Biochemist: A phenylalanine on a target helix meets histidine, valine and tyrosine from our 88-residue minibinder. The target is a bacterial ABM domain-containing protein.

Its sequence is: MKDQEITVVYKWTAKAEKGNELKAIYEQVEKQMKENEPGALRVDCFFNESTGVLLVLDLFKDSDALGFHLGTTAAGHFPELLQIAQPGPFLFCGEVPEQLQQAAIGMGLDATFAPKAFGFERSIV

The binder starts as: MSEKERIVEVLERLVEEAKEKGSKLKYFLIFLKAHGEALDEEDFLEHLEEVLEYYAKNEPKIFEELEEAAKDDEELGEIFREVRERYR

In silico complex, binder last:
Amino acid sequence: MKDQEITVVYKWTAKAEKGNELKAIYEQVEKQMKENEPGALRVDCFFNESTGVLLVLDLFKDSDALGFHLGTTAAGHFPELLQIAQPGPFLFCGEVPEQLQQAAIGMGLDATFAPKAFGFERSIV
Amino acid sequence: MSEKERIVEVLERLVEEAKEKGSKLKYFLIFLKAHGEALDEEDFLEHLEEVLEYYAKNEPKIFEELEEAAKDDEELGEIFREVRERYR
């Protein structure tokens, strides 16, 4: 079950004076993921006001959920994000199909990929 | 040629057209095609239906362009028709 999960850790760096705009766009991204993507299990957004860096952690239940996200919510927001921020790097953690890897690389996301090697998750009862 | 292979061929043509025109639709099409190529046929058709429902609701222009491109394929046309009926 959890061996199929995919984590993406990535950043968008706002262009000069675009930090508030970047945050506002990502609030909509989060909202749309929550509304439309049941396979998006977790989204955390962290913003550094002094650097303009938005650091994001997405957790997807599997590669199908990742692919759905990329082809829907993410694709819909790429044009406006690219106008106001620099993408990358995007660190894809888990088993990502080669075709999705090639698409992400070709899109200019500064993407890298690593399958899971080991780890644990602590459950709180 | 399988139904998945025909659909992927249509998507590839649309990706090339969108890139040539500088269309924002290329972002949707590139990932839809890439994800579809990664799935077997049964999973792909199920995934395609889910994505088309999203487009019909949230990105109707991409839905209409895909529908027009697929009009000559009877089985694809049926998929679009079923999705459109859900979002009338």

How do they fit together?

Structural biologist: That phenylalanine is target F68, which lies under binder helix 3 along with T72. Binder helix 2 covers a largely nonpolar target patch including L70, F78, A103 and M107. All the structures and binding effects we discuss are computed predictions, not measurements.

Biochemist: Binder E50 only grazes target F68. What does E50R do?

Structural biologist: Predicted affinity increases. R50 rests against F68 and forms a salt bridge with target D64, probably replacing repulsion with attraction. This mutant becomes the incumbent, the design that further edits build on.

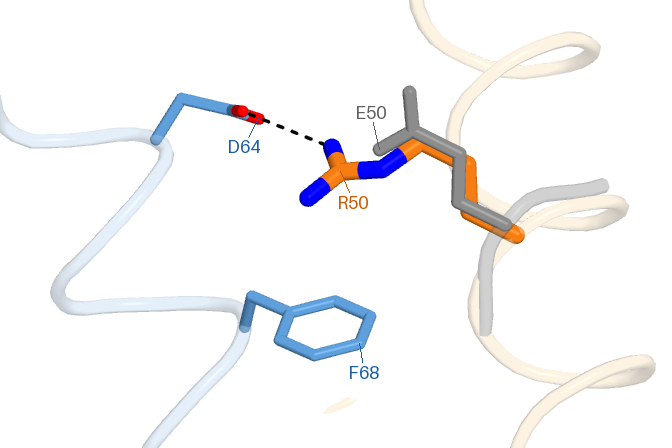
E50R beside target D64 and F68, with the old side chain gray, the new one orange and target residues blue. The close-ups each come from a single predicted structure, whose polar contacts are dashed; some don't hold up in repeat predictions, and the text doesn't count them.

Biochemist: Binder F28 touches target A75 and G76, and Y55 hydrogen-bonds to the G71 backbone. What about F28P/Y55F?

Structural biologist: The modelled interface improves, and both edits stay. P28 keeps A75 and F55 meets T72, while binder F31 gains G71 and Y54 hydrogen-bonds to target Q32. Some other contacts go, so the helices may be resettling, but neither edit can be credited alone.

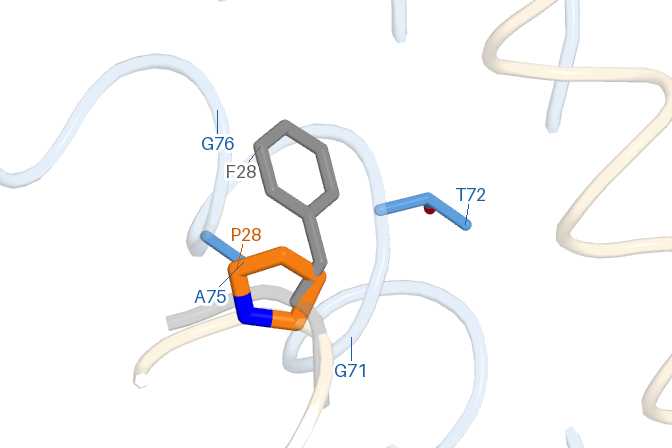
F28P near target G71, T72, A75 and G76.

Biochemist: And I30W/F55N, where I30 contacts target A103 and F55 contacts T72?

Structural biologist: It is predicted to be severely damaging. No reliable binding arrangement emerges, so crowding by tryptophan and lost nonpolar packing at 55 are only guesses.

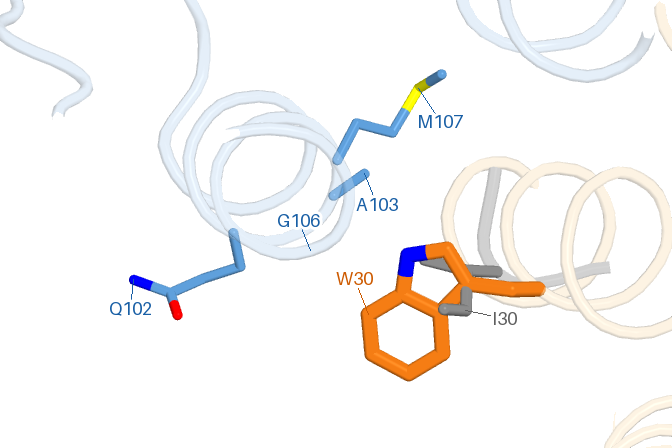
I30W near target Q102, A103, G106 and M107.

Biochemist: Binder P28 touches target A75, while Y54 hydrogen-bonds to Q32 and lies against N36, T72 and T73. How does P28E/Y54F fare?

Structural biologist: Predicted affinity decreases sharply. E28 still touches A75, and F54 contacts N36, F68 and T72 without the hydrogen bond. Either that loss or a charge beside nonpolar surface could be responsible.

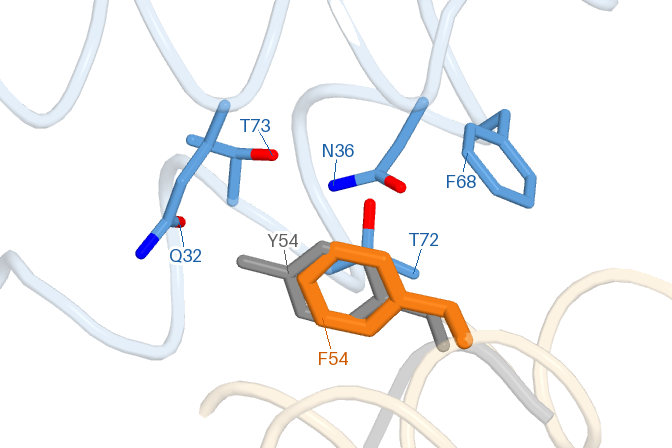
Y54F among target Q32, N36, F68, T72 and T73.

Biochemist: Binder Y27 spans target A75, F78, P79 and M107, and R50 pairs with D64. What happens with Y27M/R50G?

Structural biologist: The pair is predicted to be tolerated, and the incumbent stands. G50 loses the salt bridge, but M27 reaches target L70 and A74, and binder K26 hydrogen-bonds to the G106 backbone. Gains may offset losses.

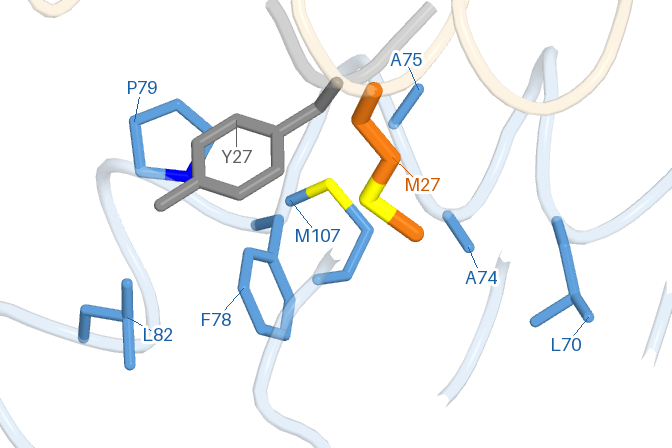
Y27M among target L70, A74, A75, F78, P79 and M107.

Biochemist: Does Y27L alone suit that same patch?

Structural biologist: The modelled interface deteriorates. L27 retains A75, F78 and M107, but both it and binder K24 lose target P79. Branched leucine may lack the reach of tyrosine or methionine.

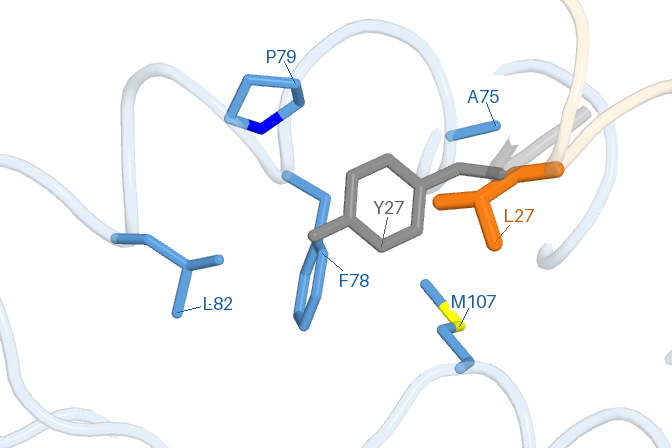
Y27L near target A75, F78, P79 and M107.

Biochemist: What about I30Q/H47N, changing the residues against target A103 and F68?

Structural biologist: That mutant is predicted to be damaging. Both new side chains only skim the target, and binder R50 and N58 lose their polar links to D64 and N36. The replacements probably fill these spaces less well.

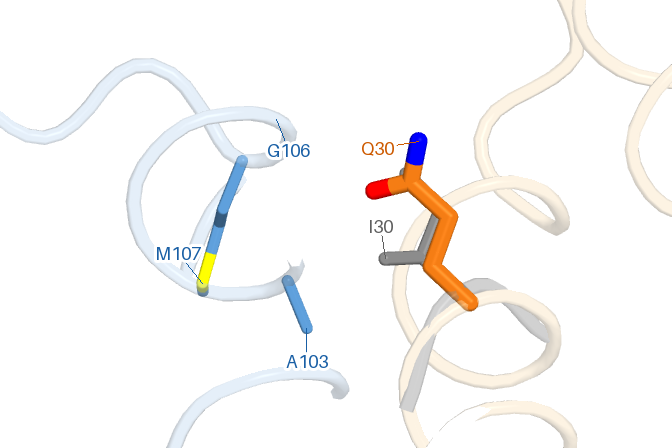
I30Q near target A103, G106 and M107.

Biochemist: Binder F31 sits among target L70, G71, A103, A104 and M107, and V51 touches F68 and T72. What follows from F31A/V51A?

Structural biologist: A decrease in predicted affinity. A31 keeps only L70, and A51 hardly reaches its neighbors. Shortening both side chains probably leaves gaps under both helices.

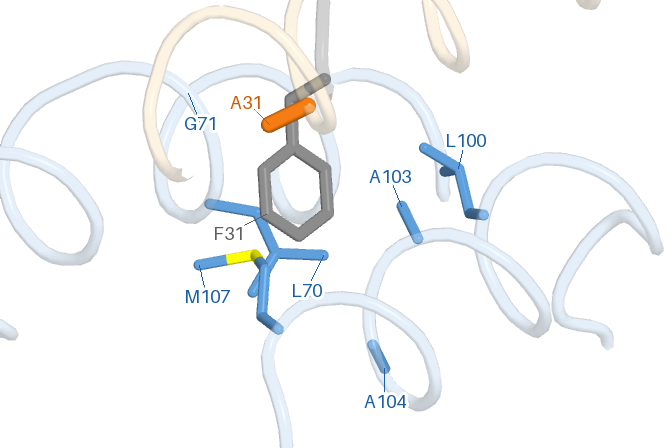
F31A among target L70, G71, A103, A104 and M107.

Biochemist: And F31W/R50G, changing that pocket's occupant and the partner of target D64?

Structural biologist: The modelled interface deteriorates greatly. W31 keeps the pocket contacts and adds target L100, while G50 gives up the salt bridge. Tryptophan may fit awkwardly, or fail to compensate for a helix-weakening glycine.

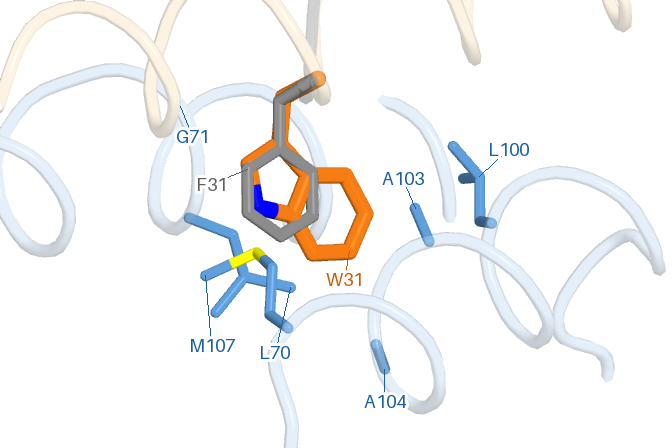
F31W among target L70, L100, A103, A104 and M107.

Biochemist: Binder E37 brushes target Q99, and F55 leans on T72. How does E37K/F55L compare?

Structural biologist: Predicted affinity decreases steeply. K37 remains peripheral, and L55 makes no lasting contact. Losing the ring against T72 is a plausible cause, though the charge reversal may contribute.

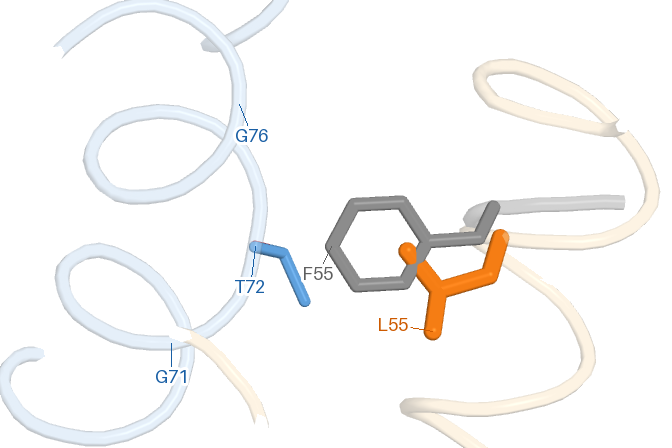
F55L near target G71, T72 and G76.

Biochemist: F31L/N58T alters the pocket residue and a hydrogen-bond partner of target N36. What results?

Structural biologist: Predicted affinity is essentially unchanged, so neither edit is kept. L31 holds the pocket apart from A104, T58 scarcely reaches N36, and the R50 salt bridge disappears. Leucine seems an adequate filler, and those polar links appear dispensable here.

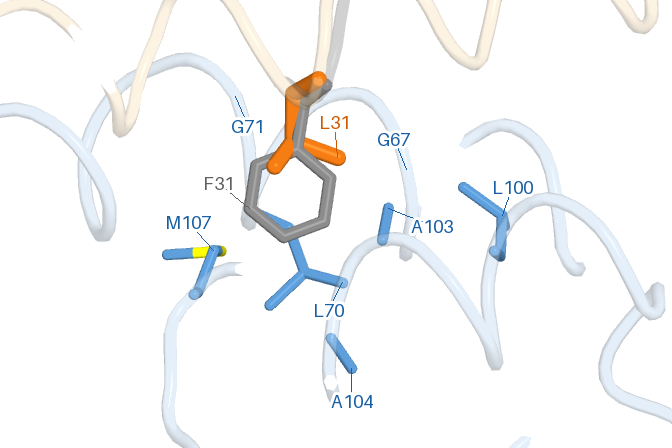
F31L among target L70, G71, A103, A104 and M107.

Biochemist: With binder K24 on target P79 and P28 on A75, what does K24V/P28V do?

Structural biologist: It is predicted to be damaging. V24 retains P79, but V28 only grazes G71 and A75. Proline may shape this end of the helix for a closer fit.

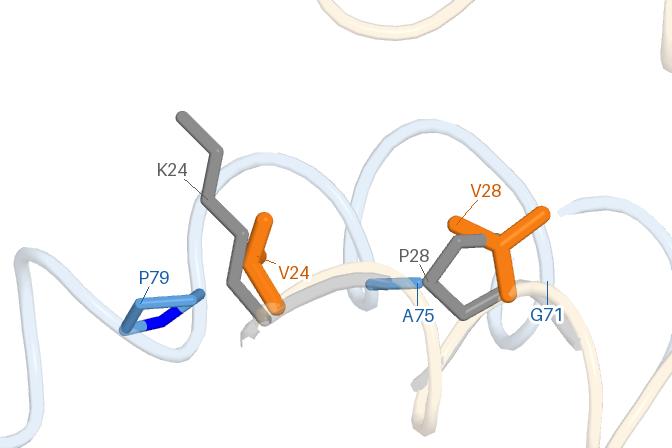
P28V and K24V near target G71, A75 and P79.

Biochemist: And K24P/A38L, where K24 touches target P79 and A38 touches Q99?

Structural biologist: This is predicted to be advantageous, and both edits join the incumbent. P24 keeps P79, while L38 spreads over P97, Q99 and L100. Leucine probably buries more surface, and proline may suit the start of the helix, but their contributions aren't separated.

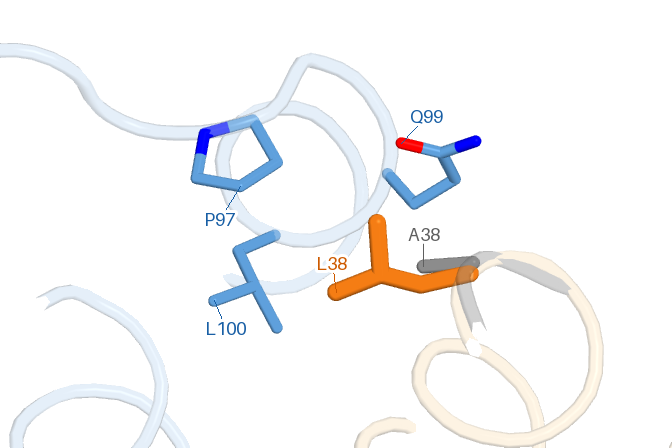
A38L beside target P97, Q99 and L100.

Biochemist: Binder F31 still fills its pocket, and Y54 now hydrogen-bonds to target Q32 and T73. What about F31V/Y54F?

Structural biologist: The modelled interface holds about level, leaving the incumbent in place. V31 retains L70, G71 and M107, and F54 contacts N36, F68, T72 and T73. Binder E59 picks up a hydrogen bond to Q32, perhaps compensating for the missing hydroxyl.

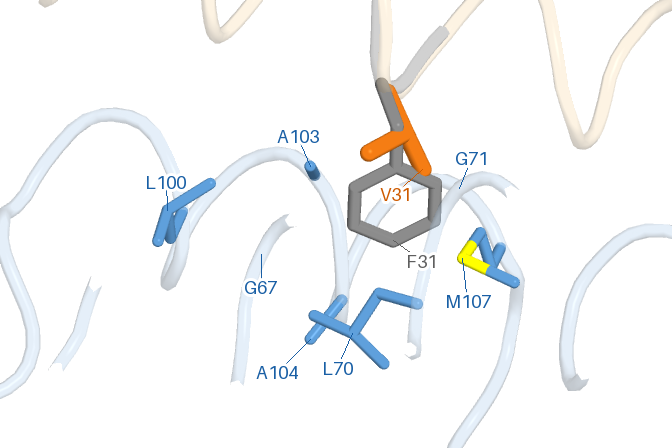
F31V among target L70, G71, A103, A104 and M107.

Biochemist: P28G/R50I changes the residue on target A75 and the one on D64 and F68. How does it fare?

Structural biologist: Predicted affinity decreases greatly, and the binder cannot be placed with confidence. Glycine may loosen helix 2, and isoleucine cannot pair with D64, but there are no dependable contacts to check.

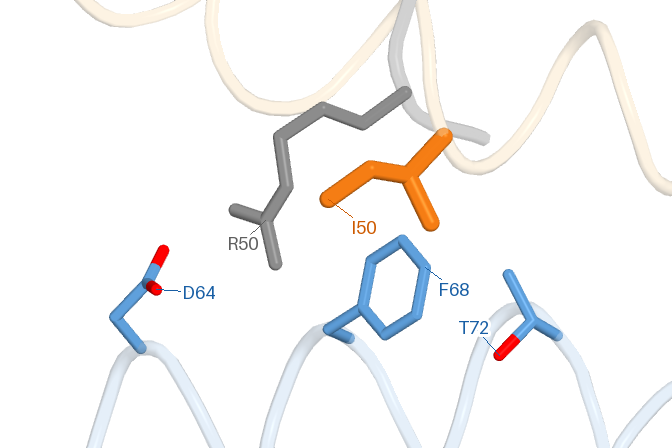
R50I laid onto the earlier design's pose, near target D64, F68 and T72.

Biochemist: Binder L39 is in a loop without steady target contact, and H47 rests on F68. What of L39F/H47Y?

Structural biologist: The prediction is severe damage, again without a trustworthy complex. Tyrosine might crowd F68, or phenylalanine might disturb the binder's own fold.

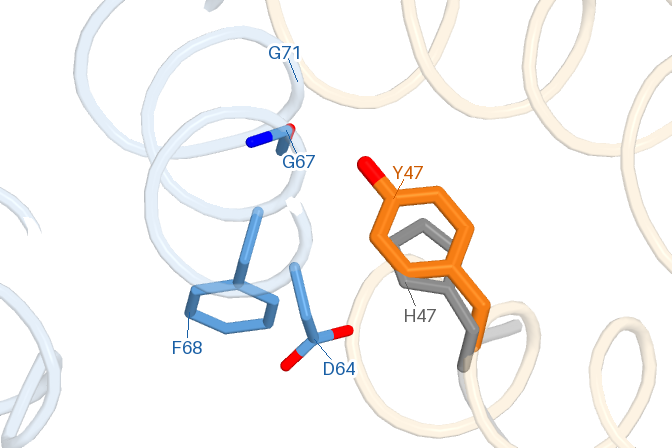
H47Y laid onto the earlier design's pose, near target D64, G67, F68 and G71.

Biochemist: What does Y54F do alone, given the tyrosine's bonds to target Q32 and T73?

Structural biologist: It is predicted to be tolerated, without displacing the incumbent. The ring stays packed, and binder E59 again bonds to Q32. This suggests P28E drove the P28E/Y54F result, although the incumbent has changed since.

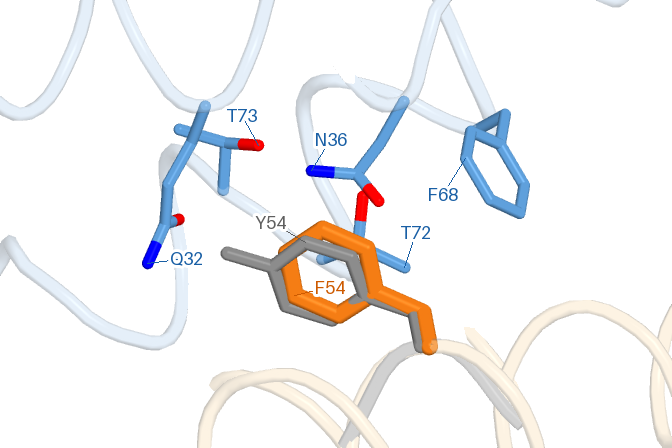
Y54F beside target Q32, N36, F68, T72 and T73.

Biochemist: And I30A/R50K, with I30 on target A103 and R50 on D64 and F68?

Structural biologist: The modelled interface deteriorates drastically, leaving no convincing placement. Lysine preserves the charge, so lost bulk at 30 or arginine's particular shape may matter, but no contacts can settle it.

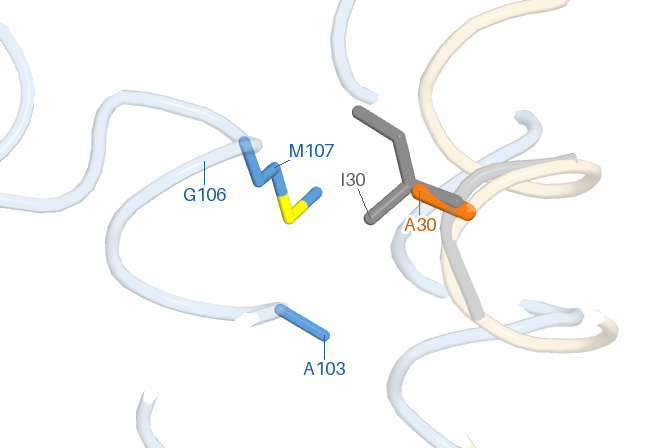
I30A laid onto the earlier design's pose, near target A103, G106 and M107.

Biochemist: Which design comes out best overall?

Structural biologist: The one carrying K24P/F28P/A38L/E50R/Y55F. Its interface is confidently modelled, and it is predicted to be far better than the start.

Its sequence is: MSEKERIVEVLERLVEEAKEKGSPLKYPLIFLKAHGELLDEEDFLEHLERVLEYFAKNEPKIFEELEEAAKDDEELGEIFREVRERYR

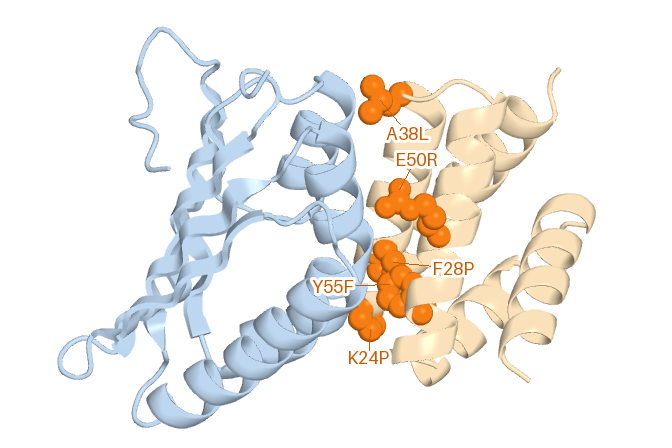
The final complex, with the target pale blue, the binder pale orange and side chains that differ from the start as orange spheres.

Biochemist: So what does this target want from a binder?

Structural biologist: The predictions favor a mostly nonpolar face on binder helix 2: prolines at 24 and 28 against target P79 and A75, a long side chain such as tyrosine at 27, isoleucine at 30 against A103, and leucine at 38 over P97, Q99 and L100. Binder position 31 suits a hydrophobic residue beside target L70 and M107, with leucine and valine matching phenylalanine in the combinations tried.

On binder helix 3, they favor H47 and V51 around target F68, arginine at 50 near D64, and aromatic rings at 54 and 55 over T72. The hydroxyl at 54 is optional, and the salt bridge appears helpful without being essential.

They disfavor leucine at 27. Evidence from paired edits, which is less certain, also argues against replacing P28, I30, H47 or F55, shrinking V51, or putting alanine or tryptophan at 31.